Designing a nanobody against a fungal cis-CaaD-like tautomerase

The target is a tautomerase cis-CaaD-like domain-containing protein from leotiomyceta.

Target sequence: MPRGLIFHPPGTFEDVASKEALTKNITKIYTGIGLPAFYVAVNFIKLSNEDVWVGGERTIQNPFIRIVAEHVAVRIENDDLAYKRTADAFEKASKPHISDKGYDWEFHVDETERRLWHDSSSVWE

Starting nanobody, numbered sequentially along the chain: QVQLQESGGGLVQAGGSLRLSCAASGRTDSAIKIGWFRQAPGKEREFVATVSLSLFMMVYADFVKGRFTLSRDNAKNMVYLQMNSLKPEDTAVYYCGASLSKKDVERPENWDYWGQGTQVTVSS

The predicted pose of the binder on its target:
């Protein structure tokens, strides 16, 4: 299941409406490839200003948002066009809620070895 | 308007490997997903894996656990399912399918075209 982790400072994504707007856009990336919406999880992880450092400095002049998409059952084809389309999809999903608000940001995808995913009840066989 | 032809099935020992192929022809430019289902006798058709042709993202069923890998050769309209670490419970007829819609990939009723199937038998 895809999981989006959104690391953000105070003053960004403080209300339910802003969280909902970004989450729906991210969810559309995956429903567009045929996943049910309930497969997509998004977590907002608020970090205090003292816990966010960029370039060795605390930046409070321009908020910085980090998006990590975690893929286990989803995998991007190993091809430059596939990577470009994924990056474009996340930029389009985030633009109205991040770059249009003047925030700096970065995005990457973590693809986990599917054999290494387990829950607390799983047993290797 | 999309024709699908599977090949590559057969008999293999547990722990072994097979590569299934699906050749697509016809109006293939209308398909937005190509993928694999399987059906064991007396059971319903079960989703295995698919590739979305819009984002080139691959989706795998949970039971696959990294044992199966999709790949494709777009120039030849071929989709492959590399199946490794095969288990007796993987024994089934494997079907290639194509879908023209964005609906839930795991439901067979959301797929519009099917191949004839290829038998995979895994002996213990």

Every structure here is computed, and every verdict on binding comes from a prediction about the interface, not from a measurement.

What happens if we swap the nanobody's Phe56 to His in CDR2 and Val105 to Gln in CDR3? The predicted effect is negative. Both positions keep their backbone hydrogen bonds, to the target's Glu77 and Gly34 respectively. His56 adds hydrogen bonds to Glu77 and Arg85 but gives up packing against Leu81 and Arg85. The new polar contacts may not repay that loss, though either swap could be responsible. The starting sequence remains the template, the best design so far, on which the next is built.

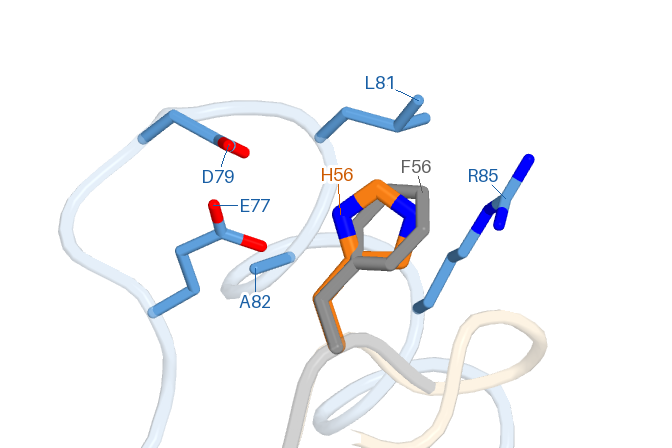
Phe56 to His beside the target's Glu77, Leu81, Ala82 and Arg85, with the old side chain gray, the new one orange and target residues blue. Here and below, any dashes link polar atoms that lie close in one sampled model; the discussion ignores those that don't recur across predictions.

What about Leu55 to Pro, also in CDR2? The calculation strongly disfavors it. Leucine rests against the target's Ile33 and Arg85, whereas the proline design has no reliable binding position. Proline has less reach and restricts the backbone, so it may distort the loop.

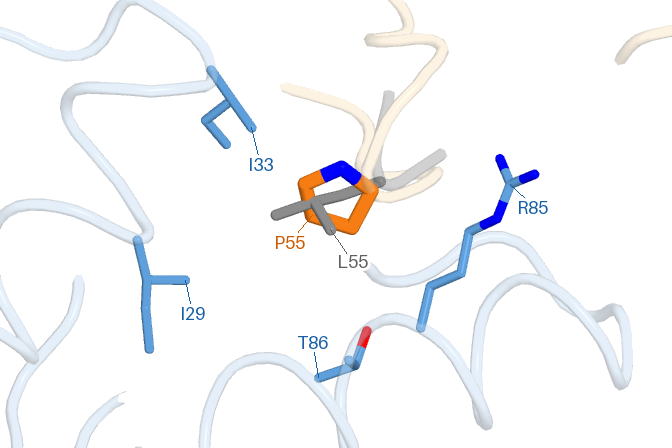
Leu55 to Pro near the target's Ile29, Ile33, Arg85 and Thr86.

How does Phe56 to Gly fare together with Val105 to Leu? The pair is predicted to stabilize the complex and becomes the template. Glycine sheds all the ring's packing but keeps the backbone bond to the target's Glu77. Leu105 still bonds to Gly34 and now reaches the target's Leu35. Meanwhile the binder's Val51 meets Glu77, and Met57 trades Ile76 for Tyr30. CDR2 may settle more comfortably, or the added hydrophobic contact in CDR3 may be what counts.

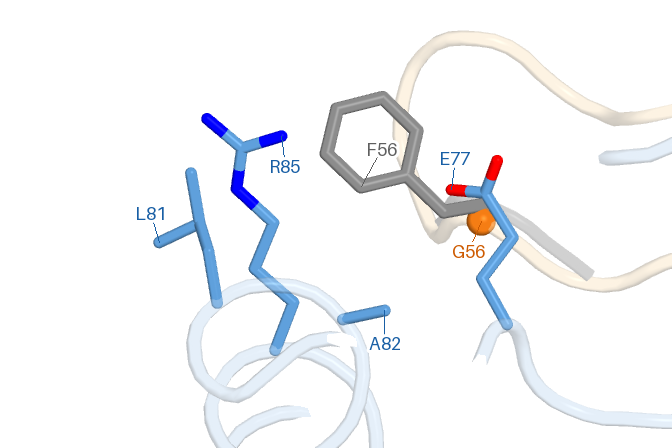
Phe56 to Gly with the target's Glu77, Leu81, Ala82 and Arg85.

Suppose we swap Met57 to Asp and, in CDR3, Asp104 to Tyr? The predicted effect is strongly negative, and no dependable model of the complex emerges. In the template, Met57 lies among the target's Tyr30, Ile33, Val74 and Thr86, while Asp104 touches Pro36. Burying a charge in that largely hydrophobic pocket is the likelier problem, although the tyrosine may contribute.

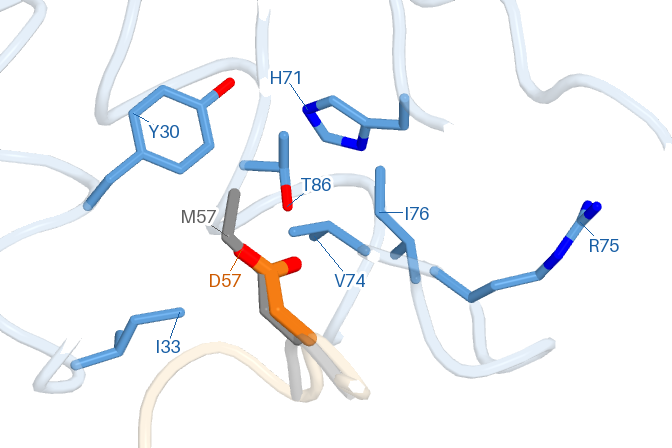
Met57 to Asp, overlaid on the template's pose, among target residues including Tyr30, Ile33, Val74 and Thr86.

What does Glu106 to Phe do in CDR3? This design is favored by the calculation and is carried forward. Glutamate touched and hydrogen-bonded to the target's Tyr39. Phenylalanine cannot make that bond, but it covers Leu35, Pro36 and Tyr39 together. This nonpolar patch seems to gain more from a ring than from a charged hydrogen-bond partner.

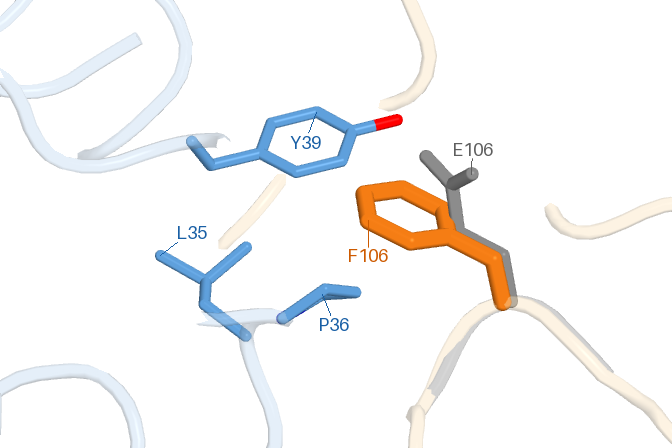
Glu106 to Phe beside the target's Leu35, Pro36 and Tyr39.

What if all three loops change, with Ile32 to His in CDR1, Met58 to Ile in CDR2 and Lys102 to Asp in CDR3? The predicted effect is positive, and all three swaps enter the template. The binder's Ile32 only grazed the target's Gly32, whereas histidine hydrogen-bonds to its backbone and leans on the target's Ile33. Ile58 preserves the backbone bond to Arg75 and the packing against Arg75 and Glu77. Asp102 touches Gly32 as lysine did. Histidine makes the visible difference, but its contribution is not isolated.

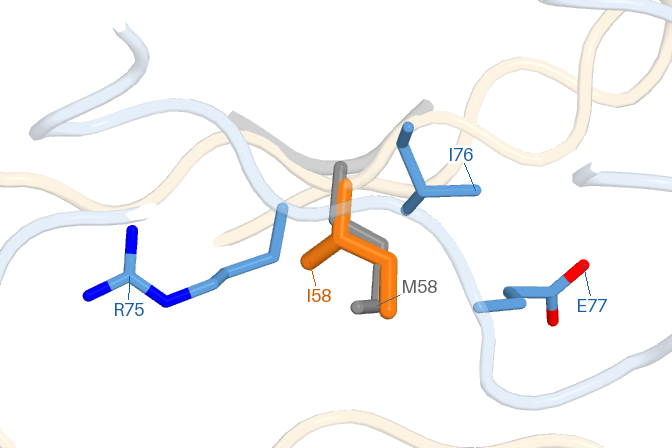
Met58 to Ile alongside the target's Arg75, Ile76 and Glu77.

Now consider Leu55 to Ile, Met57 to Val and Ile58 to Phe: what follows? Together they are predicted to destabilize the complex. Ile55 keeps leucine's partners, but Val57 only skims the pocket that methionine filled. Phe58 holds its backbone bond to the target's Arg75 yet no longer packs against it, and the binder's His32 and Val51 lose their contacts. An underfilled pocket is one plausible cause among several.

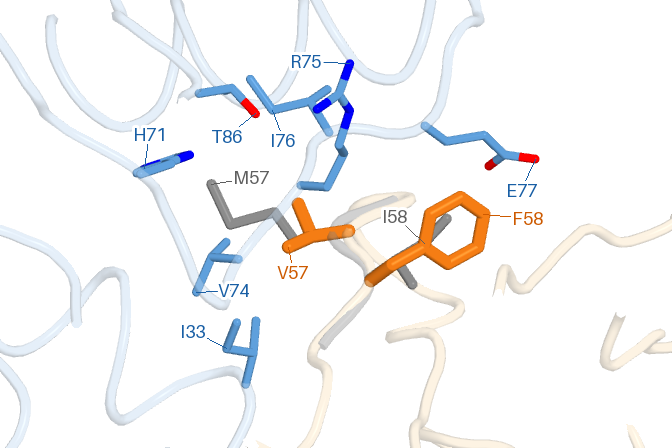
Met57 to Val and Ile58 to Phe, with target residues including Ile33, Val74, Arg75, Glu77 and Thr86.

Do Asp104 to Asn and Arg107 to Leu, both in CDR3, make a difference? The predicted effect is about neutral, so the template stays. Asparagine meets the target's Pro36 as aspartate did, and neither side chain at 107 has a lasting contact with the target.

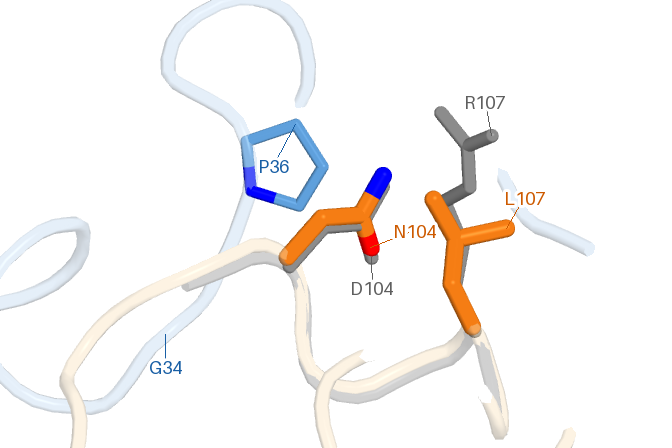
Asp104 to Asn and Arg107 to Leu, shown with the target's Gly34 and Pro36.

And Asp104 to Asn alone? The calculation again has no clear preference. The Pro36 contact persists, and the binder's framework Asp62 picks up the target's Trp117 without evident benefit. The charge at 104 appears dispensable.

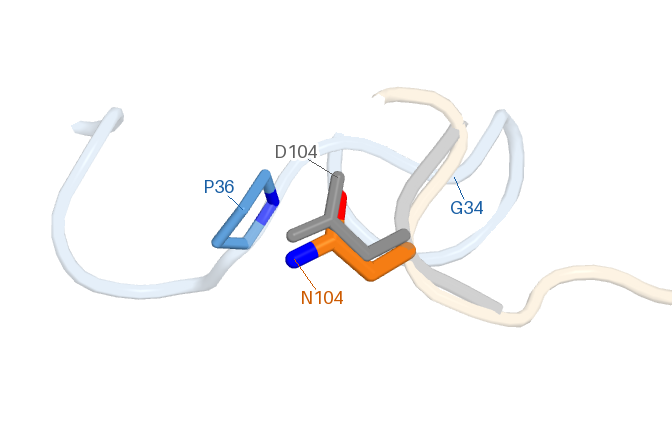
Asp104 to Asn near the target's Gly34 and Pro36.

What should we expect from Gly56 to Ser with Ile58 to Arg? The calculation disfavors this design. Serine adds packing against the target's Glu77 and Ala82 and a hydrogen bond to Arg85, while Arg58 forms a salt bridge with Glu77 but stops packing against Arg75. The binder's Ser54 loses its backbone bond to Arg85, and Met57 shifts from Tyr30 back to Ile76. The new contacts may come at the price of how the whole loop sits.

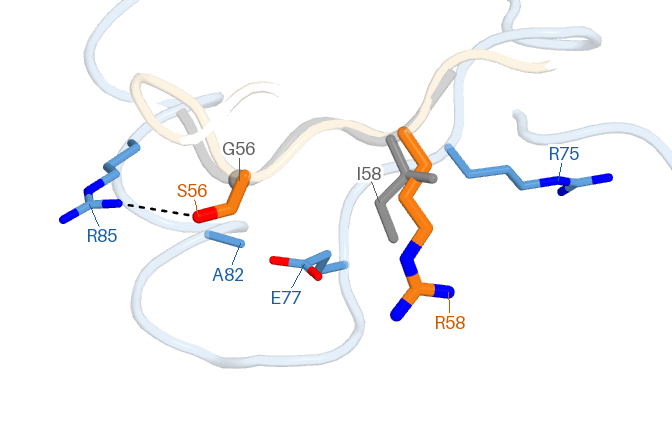
Gly56 to Ser and Ile58 to Arg with the target's Arg75, Glu77, Ala82 and Arg85.

How about Ile58 to Gln? Predicted stability is essentially unchanged. Glutamine keeps the backbone bond and packs against the target's Arg75 and Glu77, although framework Arg72 stops packing against Glu77. Position 58 apparently need not be hydrophobic.

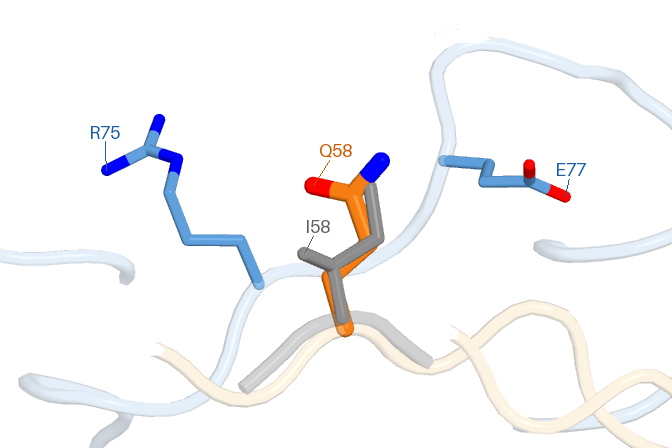
Ile58 to Gln beside the target's Arg75 and Glu77.

What comes of Asp102 to Ser with Trp111 to Tyr in CDR3? The predicted effect is negligible. Serine only brushes the target's Gly32, which aspartate packed against, and position 111 has no steady contact either way. Ser54 loses its bond to the target's Arg85 and Ile58 its packing against Arg75, so neither contact seems essential.

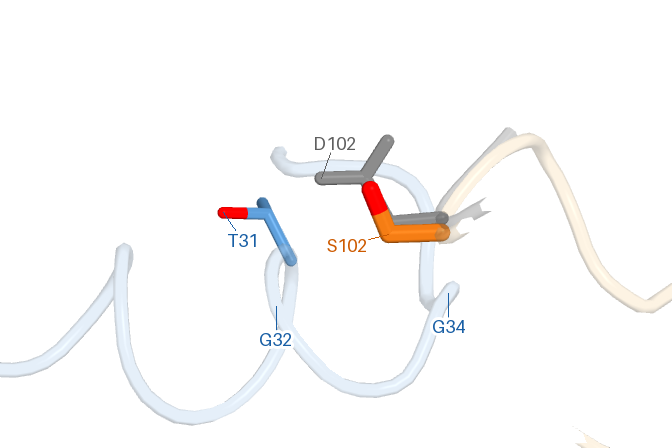
Asp102 to Ser near the target's Thr31, Gly32 and Gly34.

Where do Lys33 to Trp in CDR1, Asp102 to Tyr and Lys103 to Thr in CDR3 lead? They are predicted to destabilize the complex greatly. Trp33 packs against the target's Ile33, which lysine hardly reached, but the neighboring His32 loses both its contacts. Tyr102 has a looser hold on Gly32 than aspartate, and position 103 still only grazes Gly34. Two large rings may crowd this edge, though the contacts do not fully explain so large a drop.

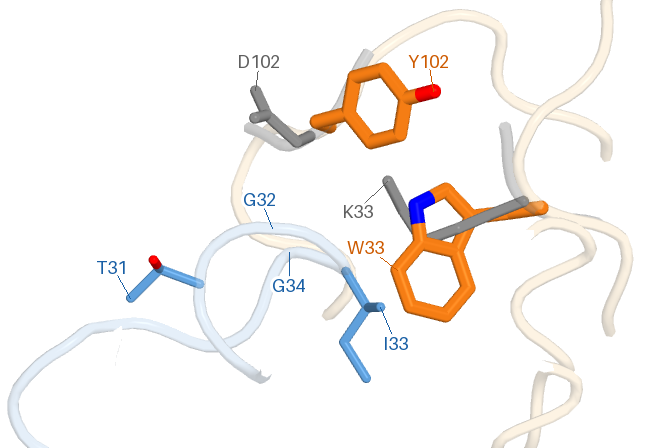
Lys33 to Trp and Asp102 to Tyr beside the target's Thr31, Gly32, Ile33 and Gly34.

What does Val51 to Leu change in CDR2? The calculation rates it about level with the template. Both side chains touch the target's Glu77, and the extra carbon finds no new partner.

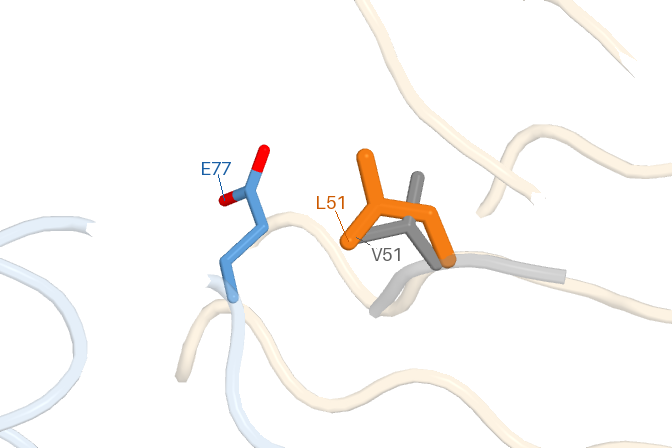
Val51 to Leu next to the target's Glu77.

What happens with Ile58 to Pro? The predicted effect is sharply negative, and the nanobody can no longer be placed with confidence. Every other residue tried here keeps the backbone bond to the target's Arg75. Proline has no amide hydrogen to donate, so it probably breaks the pairing between the two backbones.

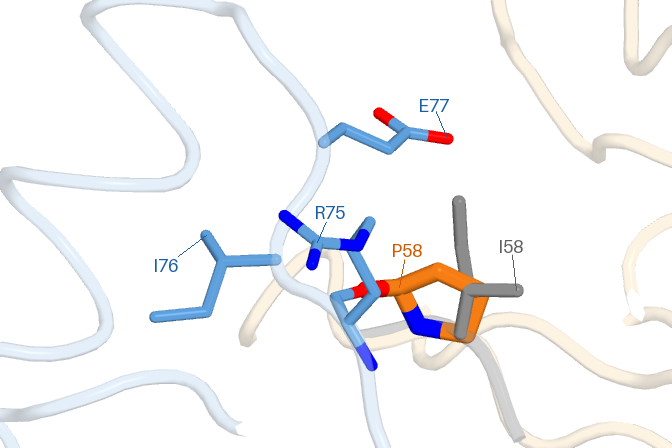
Ile58 to Pro with the target's Arg75, Ile76 and Glu77.

And what of Ser54 to Arg in CDR2 with Leu105 to Ile? The design is neither favored nor disfavored by the calculation. Arg54 keeps the backbone bond to the target's Arg85 and gains a hydrogen bond to the backbone of Gly32, as His32 loses its contacts. Ile105 still bonds to Gly34 but misses Leu35. Gains and losses may cancel.

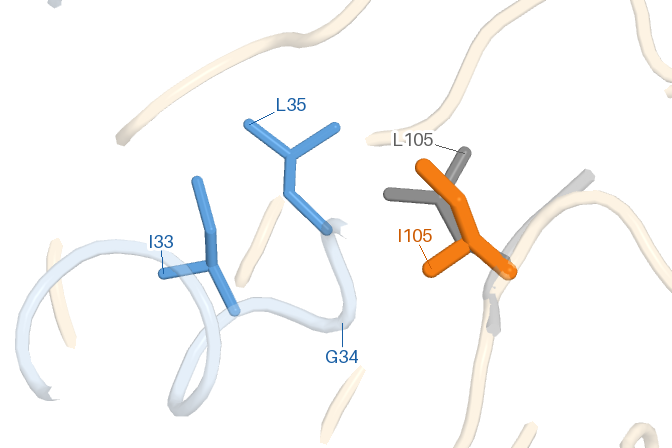
Leu105 to Ile beside the target's Ile33, Gly34 and Leu35.

The best design is therefore the standing template, carrying Ile32 to His, Phe56 to Gly, Met58 to Ile, Lys102 to Asp, Val105 to Leu and Glu106 to Phe. Its interface is modelled with confidence, and it is predicted to bind far better than the starting nanobody.

Final sequence: QVQLQESGGGLVQAGGSLRLSCAASGRTDSAHKIGWFRQAPGKEREFVATVSLSLGMIVYADFVKGRFTLSRDNAKNMVYLQMNSLKPEDTAVYYCGASLSDKDLFRPENWDYWGQGTQVTVSS

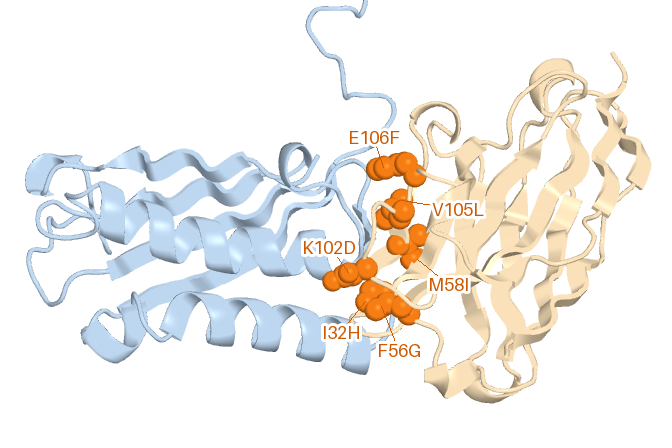
The final complex, with the target pale blue, the nanobody pale orange and side chains that differ from the start as orange spheres.

So what does this target want? The predictions favor a binder whose backbone at 56, 58 and 60 pairs with the target's Glu77, Arg75 and Ala73, and at 105 with Gly34, while framework Asp62 and Arg72 form salt bridges with Arg114 and Glu77. They favor leucine at 55 against the target's Ile33, a long hydrophobic side chain at 57 for the pocket by Tyr30 and Val74, and an aromatic ring at 106 over Leu35, Pro36 and Tyr39. Gly56, Leu105 and His32 also belong to favored designs, though each arrived with other swaps. Position 58 accepts isoleucine or glutamine, and 51 and 104 tolerate conservative changes.

The predictions argue against proline at 55 or 58. Less certainly, because these swaps came in combination, they argue against a short or charged residue at 57, polar side chains at 56, phenylalanine or arginine at 58, and large rings at 33 and 102.